Student: The target is a two-component system response regulator from Spirochaetota: MIRGLIVDDAAIMRLRLREILEPRYEIVAEAGDGNEAIEMYDRYKPDFITLDISMPNTNGMEALEILMQRTPPPRIIIVSAVGQQRLVIKALQGGAKDFVIKPFESPRVLKAVERVMSNGTNPG

The starting design is a 64-residue minibinder: SKEEKKKRLDKLIDELEKEAKKALKAAKEKAKKDPDMTDVDEIDLYQEGLSDIIEDFKKKLAKQ

The predicted pose of the binder on its target:
Amino acid sequence: MIRGLIVDDAAIMRLRLREILEPRYEIVAEAGDGNEAIEMYDRYKPDFITLDISMPNTNGMEALEILMQRTPPPRIIIVSAVGQQRLVIKALQGGAKDFVIKPFESPRVLKAVERVMSNGTNPG
Amino acid sequence: SKEEKKKRLDKLIDELEKEAKKALKAAKEKAKKDPDMTDVDEIDLYQEGLSDIIEDFKKKLAKQ
């Protein structure tokens, strides 16, 4: 079963993402900041991560950079707010595989996970 | 040089950001015209536009 990690400093957003993802995927951990995200990744080795890039305690971009150095690097889906398009662009350049902009419904989130998990090769 | 490559990437990112702002404005205008459109629907339109813009960017980078 495909295993995920949810990273967002808002407990309500983590709950919403868990509700959307758990029918199809195993959520093995949650994290409230970038340091915790790295710890949870190293402990649980999830297949994908949903990563909020606007977290104030640890920049989500810093966590992304560190996680992308892992072997193999996790498949990261960026979660962002409207108006953060520059950060989304930079995160995708840095190795993130897809993104979702808040507010969202189930189909958008599930499509993003399906897309990043279904490629046996990197998207070209 | 490193400095020249960074300037070109920053310029491309600036261009992408301008296109993304146009997509956001278009989504907002469509939402004003459609009383049935929710905030989620508006963001879905914006995200689709942004995805298209980023896909075009990836194609340009692959050509370089």

How does it sit?

Tutor: Two helices lie against the target, whose residues here are all numbered 82 or higher; lower numbers belong to the binder. Helix 1 meets the target helix bearing Q85, R86 and I89. Helix 2 crosses the strand from F99 to I101 and reaches the P103 loop and R108. All structures and outcomes here are predictions, with no affinity measurements behind them.

Student: Each round mutates the best design so far, the parent. What does E17P+I54V+F57L do?

Tutor: E17 forms a salt bridge with R86 and touches Q85, I54 rests on I89, L92 and F99, and F57 grazes Q93. The variant ranks far worse. No reliable binding pose emerges. Proline probably disturbs helix 1, though the other mutations may contribute.

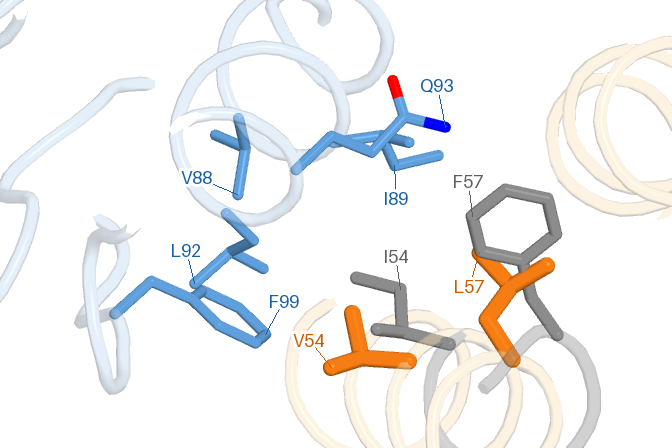
I54V and F57L near target I89, L92, Q93 and F99, with old side chains gray, new ones orange and target residues blue. Each close-up shows one of several predicted models, with close polar atoms joined by dashes; the text goes by what most predictions agree on, which may be fewer bonds.

Student: And L16Y+I43Y+Q47F?

Tutor: L16 touches I89, I43 lies against V82 and I101 through P103, and Q47 hydrogen-bonds to the backbone of F99 and I101. This is expected to be a far weaker binder. Its placement is uncertain, but phenylalanine cannot make glutamine's hydrogen bonds, and the added rings may crowd the interface.

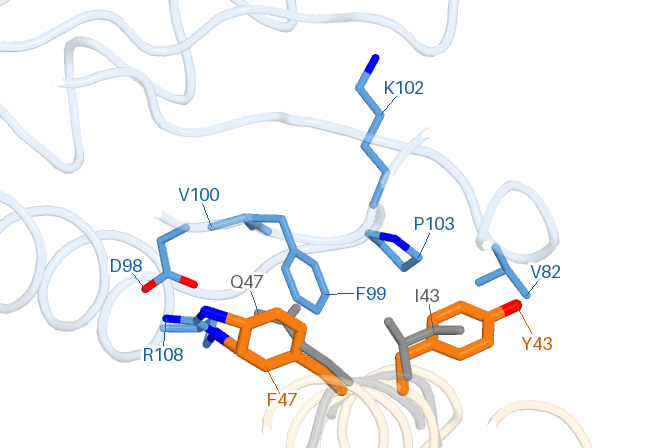
Q47F and I43Y near target V82, F99, V100 and P103.

Student: What about E17L+E48D?

Tutor: E17 pairs with R86, while E48 hardly reaches R108. The ranking is about unchanged, so the parent stays. L17 contacts Q85, R86 and I89, and D48 forms a salt bridge with R108. These gains may offset losing the E17 and D14 bridges to R86 and the S51 contact with F99.

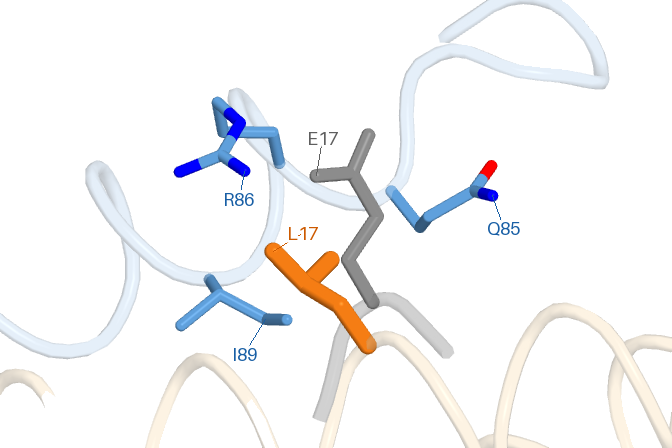
E17L beside target Q85, R86 and I89.

Student: And E17P+E48D?

Tutor: Starting from the same R86 bridge and faint R108 contact, this pair ranks worse. It has no dependable pose. Only proline distinguishes it from the previous variant, which suggests that helix 1 suffers from losing a backbone hydrogen bond.

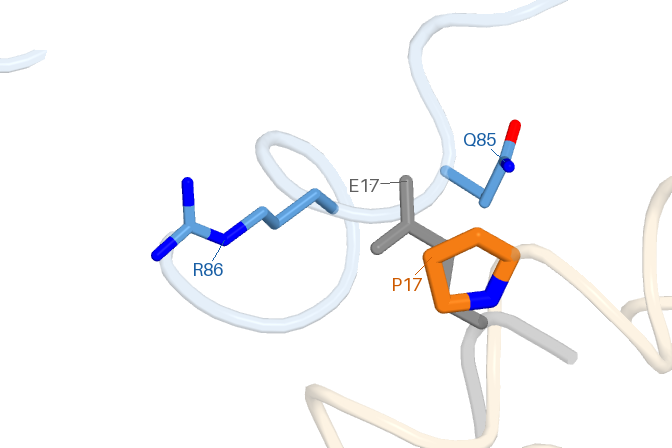
E17P beside target Q85 and R86.

Student: How does E17W+E48L fare?

Tutor: Replacing those glutamates near R86 and R108 this way is expected to hurt. The pose is again unresolved. Tryptophan may be too bulky, and both mutations remove negative charge facing arginines.

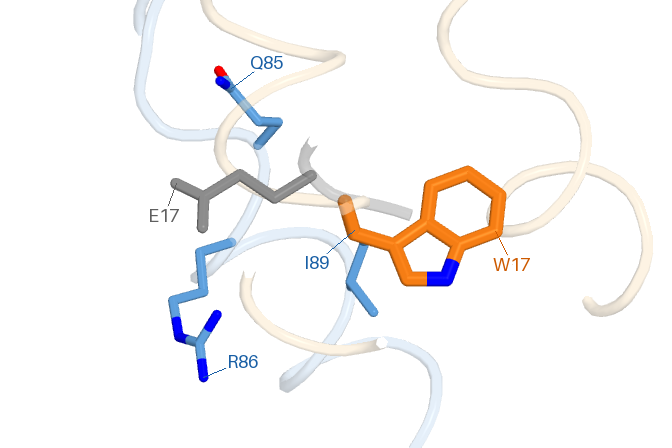
E17W laid onto the parent's pose, near target Q85, R86 and I89.

Student: What does I13A do alone?

Tutor: I13 nestles against R86, I89 and K90. Alanine is expected to reduce affinity. No trustworthy pose results, plausibly because a methyl group cannot cover this patch.

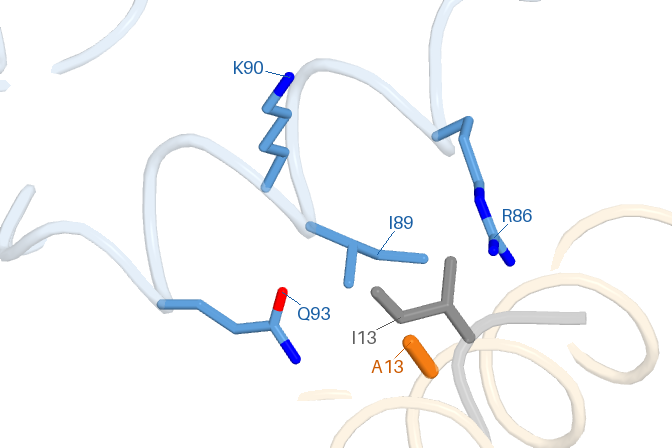
I13A near target R86, I89, K90 and Q93.

Student: And I43V+G49A?

Tutor: I43 touches V82, I101, K102 and P103, while G49 has no lasting target contact. The pair ranks better and becomes the parent. V43 keeps those neighbors except V82. Valine may fit more easily, or alanine may steady helix 2 by replacing flexible glycine; this round cannot separate them.

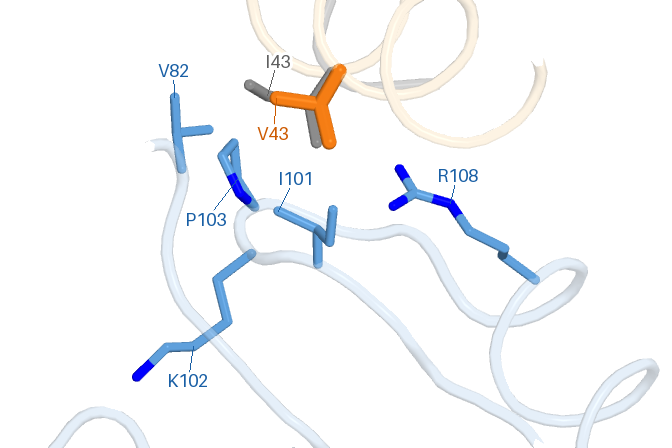
I43V among target V82, I101, K102 and P103.

Student: What happens with L24Q+D39E?

Tutor: L24 leans on V82, and D39 skims P103. The variant ranks about level and is not kept. Q24 hydrogen-bonds to Q85 and E39 settles against P103, while V43 loses K102, so gains and losses may cancel.

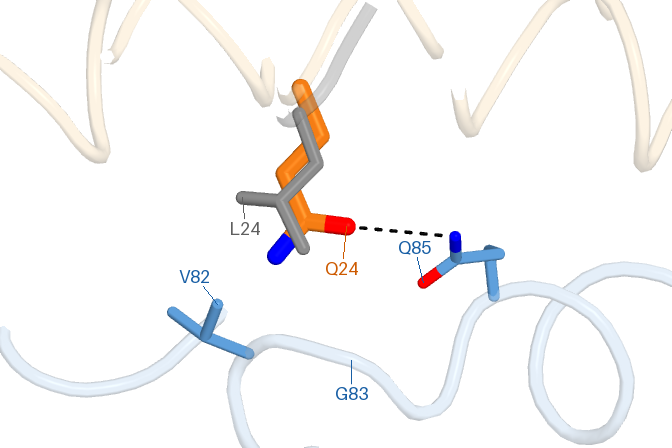
L24Q near target V82, G83 and Q85.

Student: And A20G?

Tutor: A20 sits against Q85. Little change in affinity is expected, and alanine stays. Glycine only brushes Q85, while Q47 gains packing against I101. The methyl group seems to matter little.

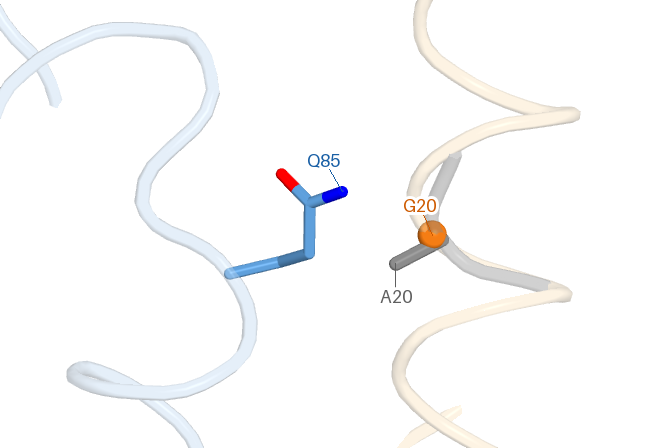
A20G beside target Q85.

Student: How about I13Y+V43L?

Tutor: In this parent, I13 contacts R86 and I89, and V43 spans I101 through P103. The result is expected to be a weaker binder. Y13 trades R86 for Q93, L43 keeps only P103, and Y46 loses its hydrogen bond to Q85. Either larger side chain might push the helices out of position.

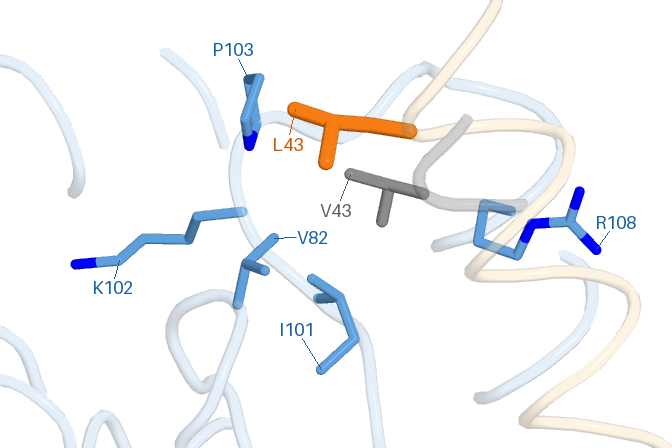
V43L among target V82, I101, K102 and P103.

Student: And D14M+K21H+S51T?

Tutor: D14 bridges to R86, K21 grazes Q85, and S51 rests on F99. Together the mutations rank worse. M14 and H21 make no steady target contact, and T51 only skims F99 and R115. Losing the charge pair and the close fit at F99 could each matter.

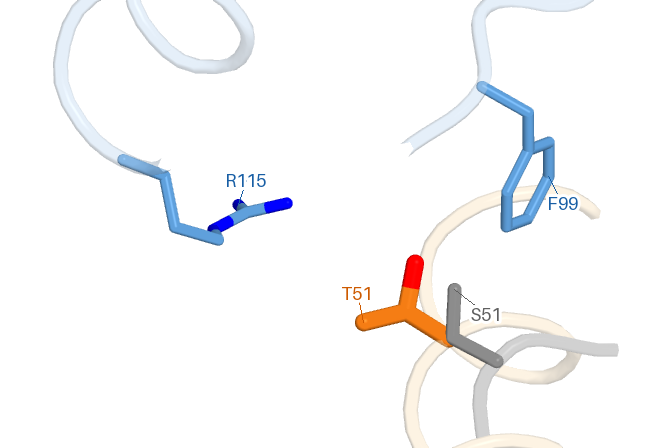
S51T near target F99 and R115.

Student: What does D39E+L50M do?

Tutor: D39 scarcely reaches P103, and L50 lies on Q85 and F99. The pair is expected to enhance affinity and is carried forward. E39 packs against P103, and M50 adds V88 to leucine's contacts. Flexible methionine may fill that hydrophobic space better. D39E also appeared in a neutral round, but neither mutation is tested alone.

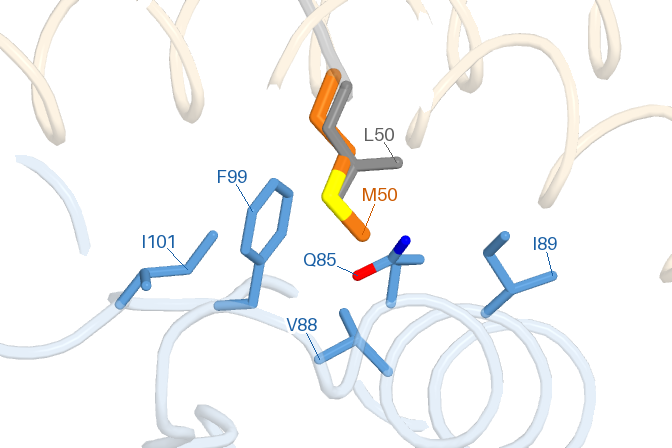
L50M among target Q85, V88, I89 and F99.

Student: And L9I?

Tutor: L9 touches Q93. The ranking hardly moves, so leucine remains. Isoleucine touches Q93 too, suggesting that either shape serves.

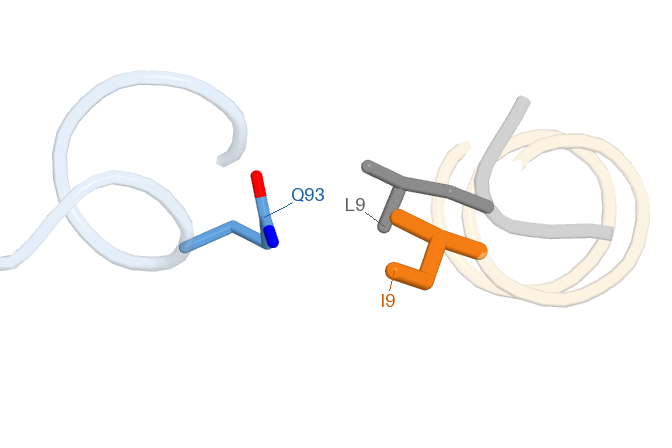
L9I beside target Q93.

Student: What about L16A?

Tutor: L16 rests against I89. With alanine, the design is expected to be a far stronger binder, and it becomes the parent. A16 still touches I89, while F57 now packs against I89 and Q93, and Y46 against Q85, although K21 loses Q85. Removing bulk probably lets both helices seat more closely.

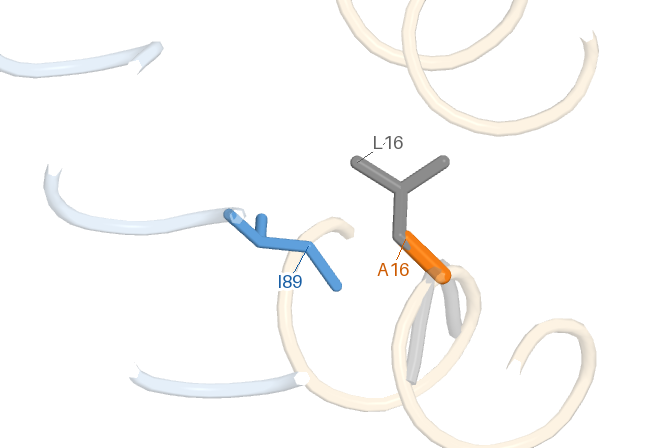
L16A beside target I89.

Student: And K5R+E42W+K58M?

Tutor: K5 and E42 have no steady target contact, and K58 brushes L92. The set is expected to help, and all three are kept. W42 lies on V82, which V43 and Y46 now touch too. R5 still lacks a steady contact, and M58 only grazes L92 and Q93. Covering hydrophobic V82 is a plausible reason, but no single mutation can be credited.

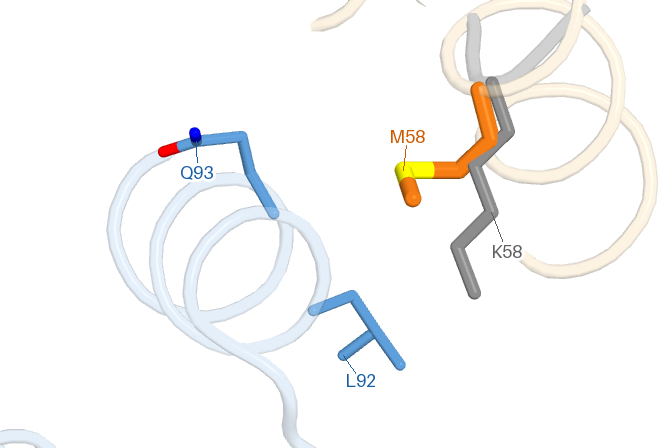
K58M near target L92 and Q93.

Student: How does D44S fare?

Tutor: D44 holds R108 through a salt bridge and a backbone hydrogen bond. The variant ranks about the same, leaving the parent in place. Serine makes no steady contact, E48 also loses its bridge to R108, and Q47 loses V100. The contacts do not explain this tolerance, though salt bridges exposed to water often contribute little.

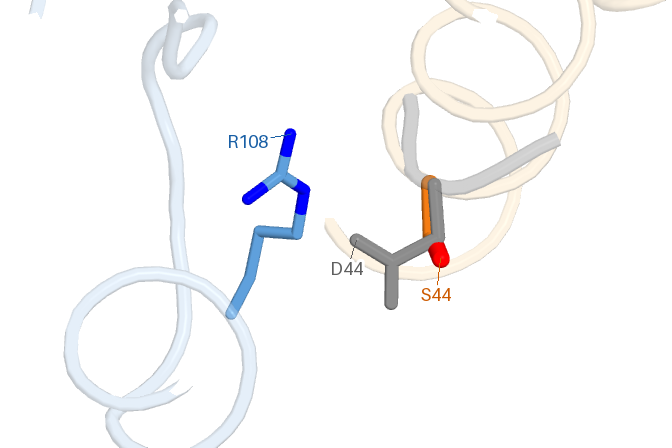
D44S beside target R108.

Student: And I13F?

Tutor: I13 contacts R86, I89 and K90. Phenylalanine ranks worse. It exchanges R86 for Q93, while L9 loses Q93 and A16 loses I89. The ring may prop helix 1 away from the target.

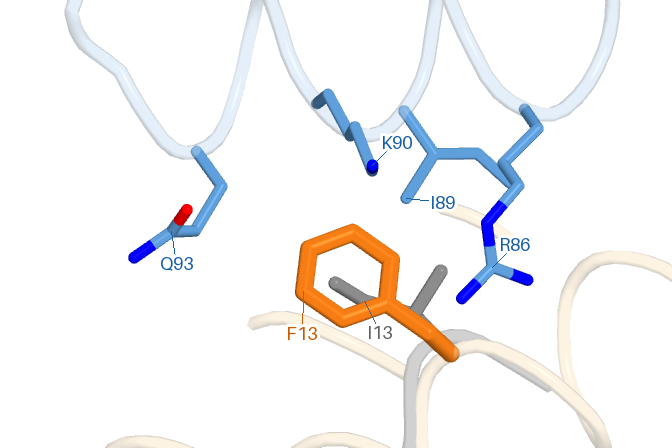
I13F near target R86, I89, K90 and Q93.

Student: What about I13W+E39V+I54V?

Tutor: I13 covers that same patch, E39 touches P103, and I54 spans I89, L92 and F99. This is expected to reduce affinity sharply. W13 shifts toward Q93, V39 retains P103, V54 keeps only L92, and the D14 bridge to R86 disappears. Excess bulk at 13 and too little reach at 54 may both contribute.

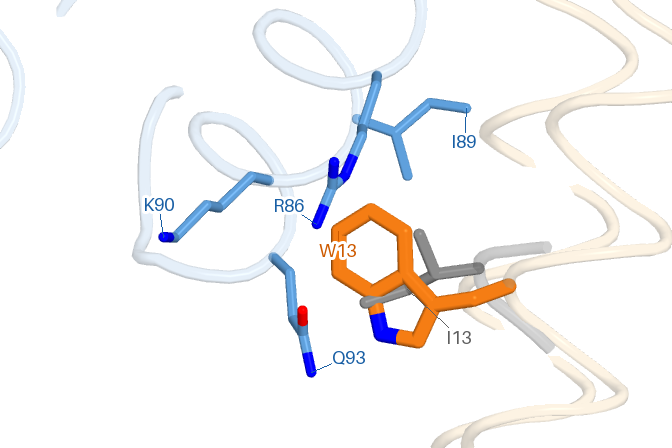
I13W near target R86, I89, K90 and Q93.

Student: And V43Y+F57L?

Tutor: V43 fits against V82, I101 and P103, and F57 against I89 and Q93. The pair ranks far worse. Y43 loses I101, and L57 merely brushes I89. Nearby, E39 and V40 lose P103, and W42 loses V82. Tyrosine probably crowds one end of helix 2 while leucine leaves a gap at the other.

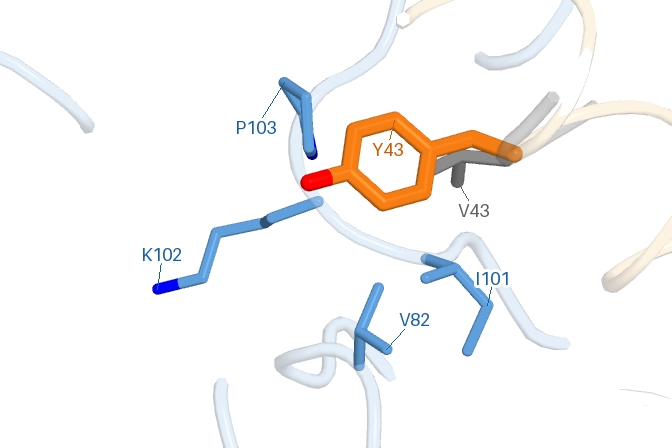
V43Y among target V82, I101, K102 and P103.

Student: Which design is best overall?

Tutor: The one carrying K5R+L16A+D39E+E42W+I43V+G49A+L50M+K58M, which ranks far better than the start and has a confidently predicted interface: SKEERKKRLDKLIDEAEKEAKKALKAAKEKAKKDPDMTEVDWVDLYQEAMSDIIEDFMKKLAKQ

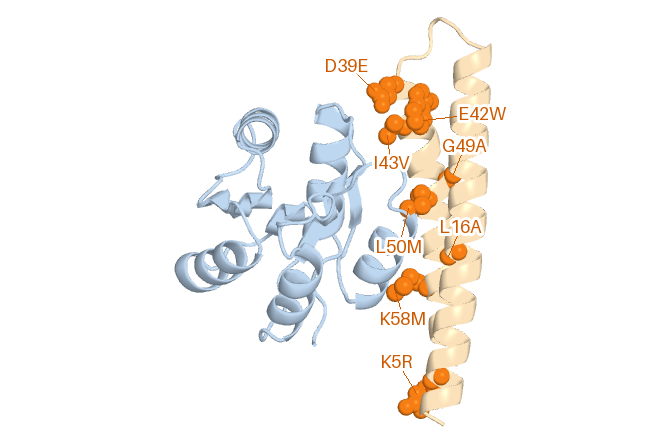
The final complex, with the target pale blue, the binder pale orange and side chains that differ from the start as orange spheres.

Student: What does this target want from a binder?

Tutor: The predictions favor closely sized hydrophobic side chains. Around target I89, that means small alanine at 16, the clearest single gain, and isoleucine at 13, where alanine and every variant with a ring rank worse. I54 and F57 complete the patch, though they are only replaced alongside other mutations.

Along the target's strand and loops, the favored design has compact valine at 43, methionine at 50 reaching V88 and F99, and tryptophan at 42 over V82, with helix-friendly alanine at 49. Each arrives with other mutations, so its own share is uncertain.

Polar contacts accompany this packing: Q47 bonds to the strand's backbone, Y46 bonds to Q85, and acidic D14 and E17 face R86. The bridges to R108 appear more dispensable. The predictions argue against proline within helix 1 and rings at 13 and, less directly, against larger residues at 43, smaller ones at 54 and 57, and losing the hydrogen bonds of Q47.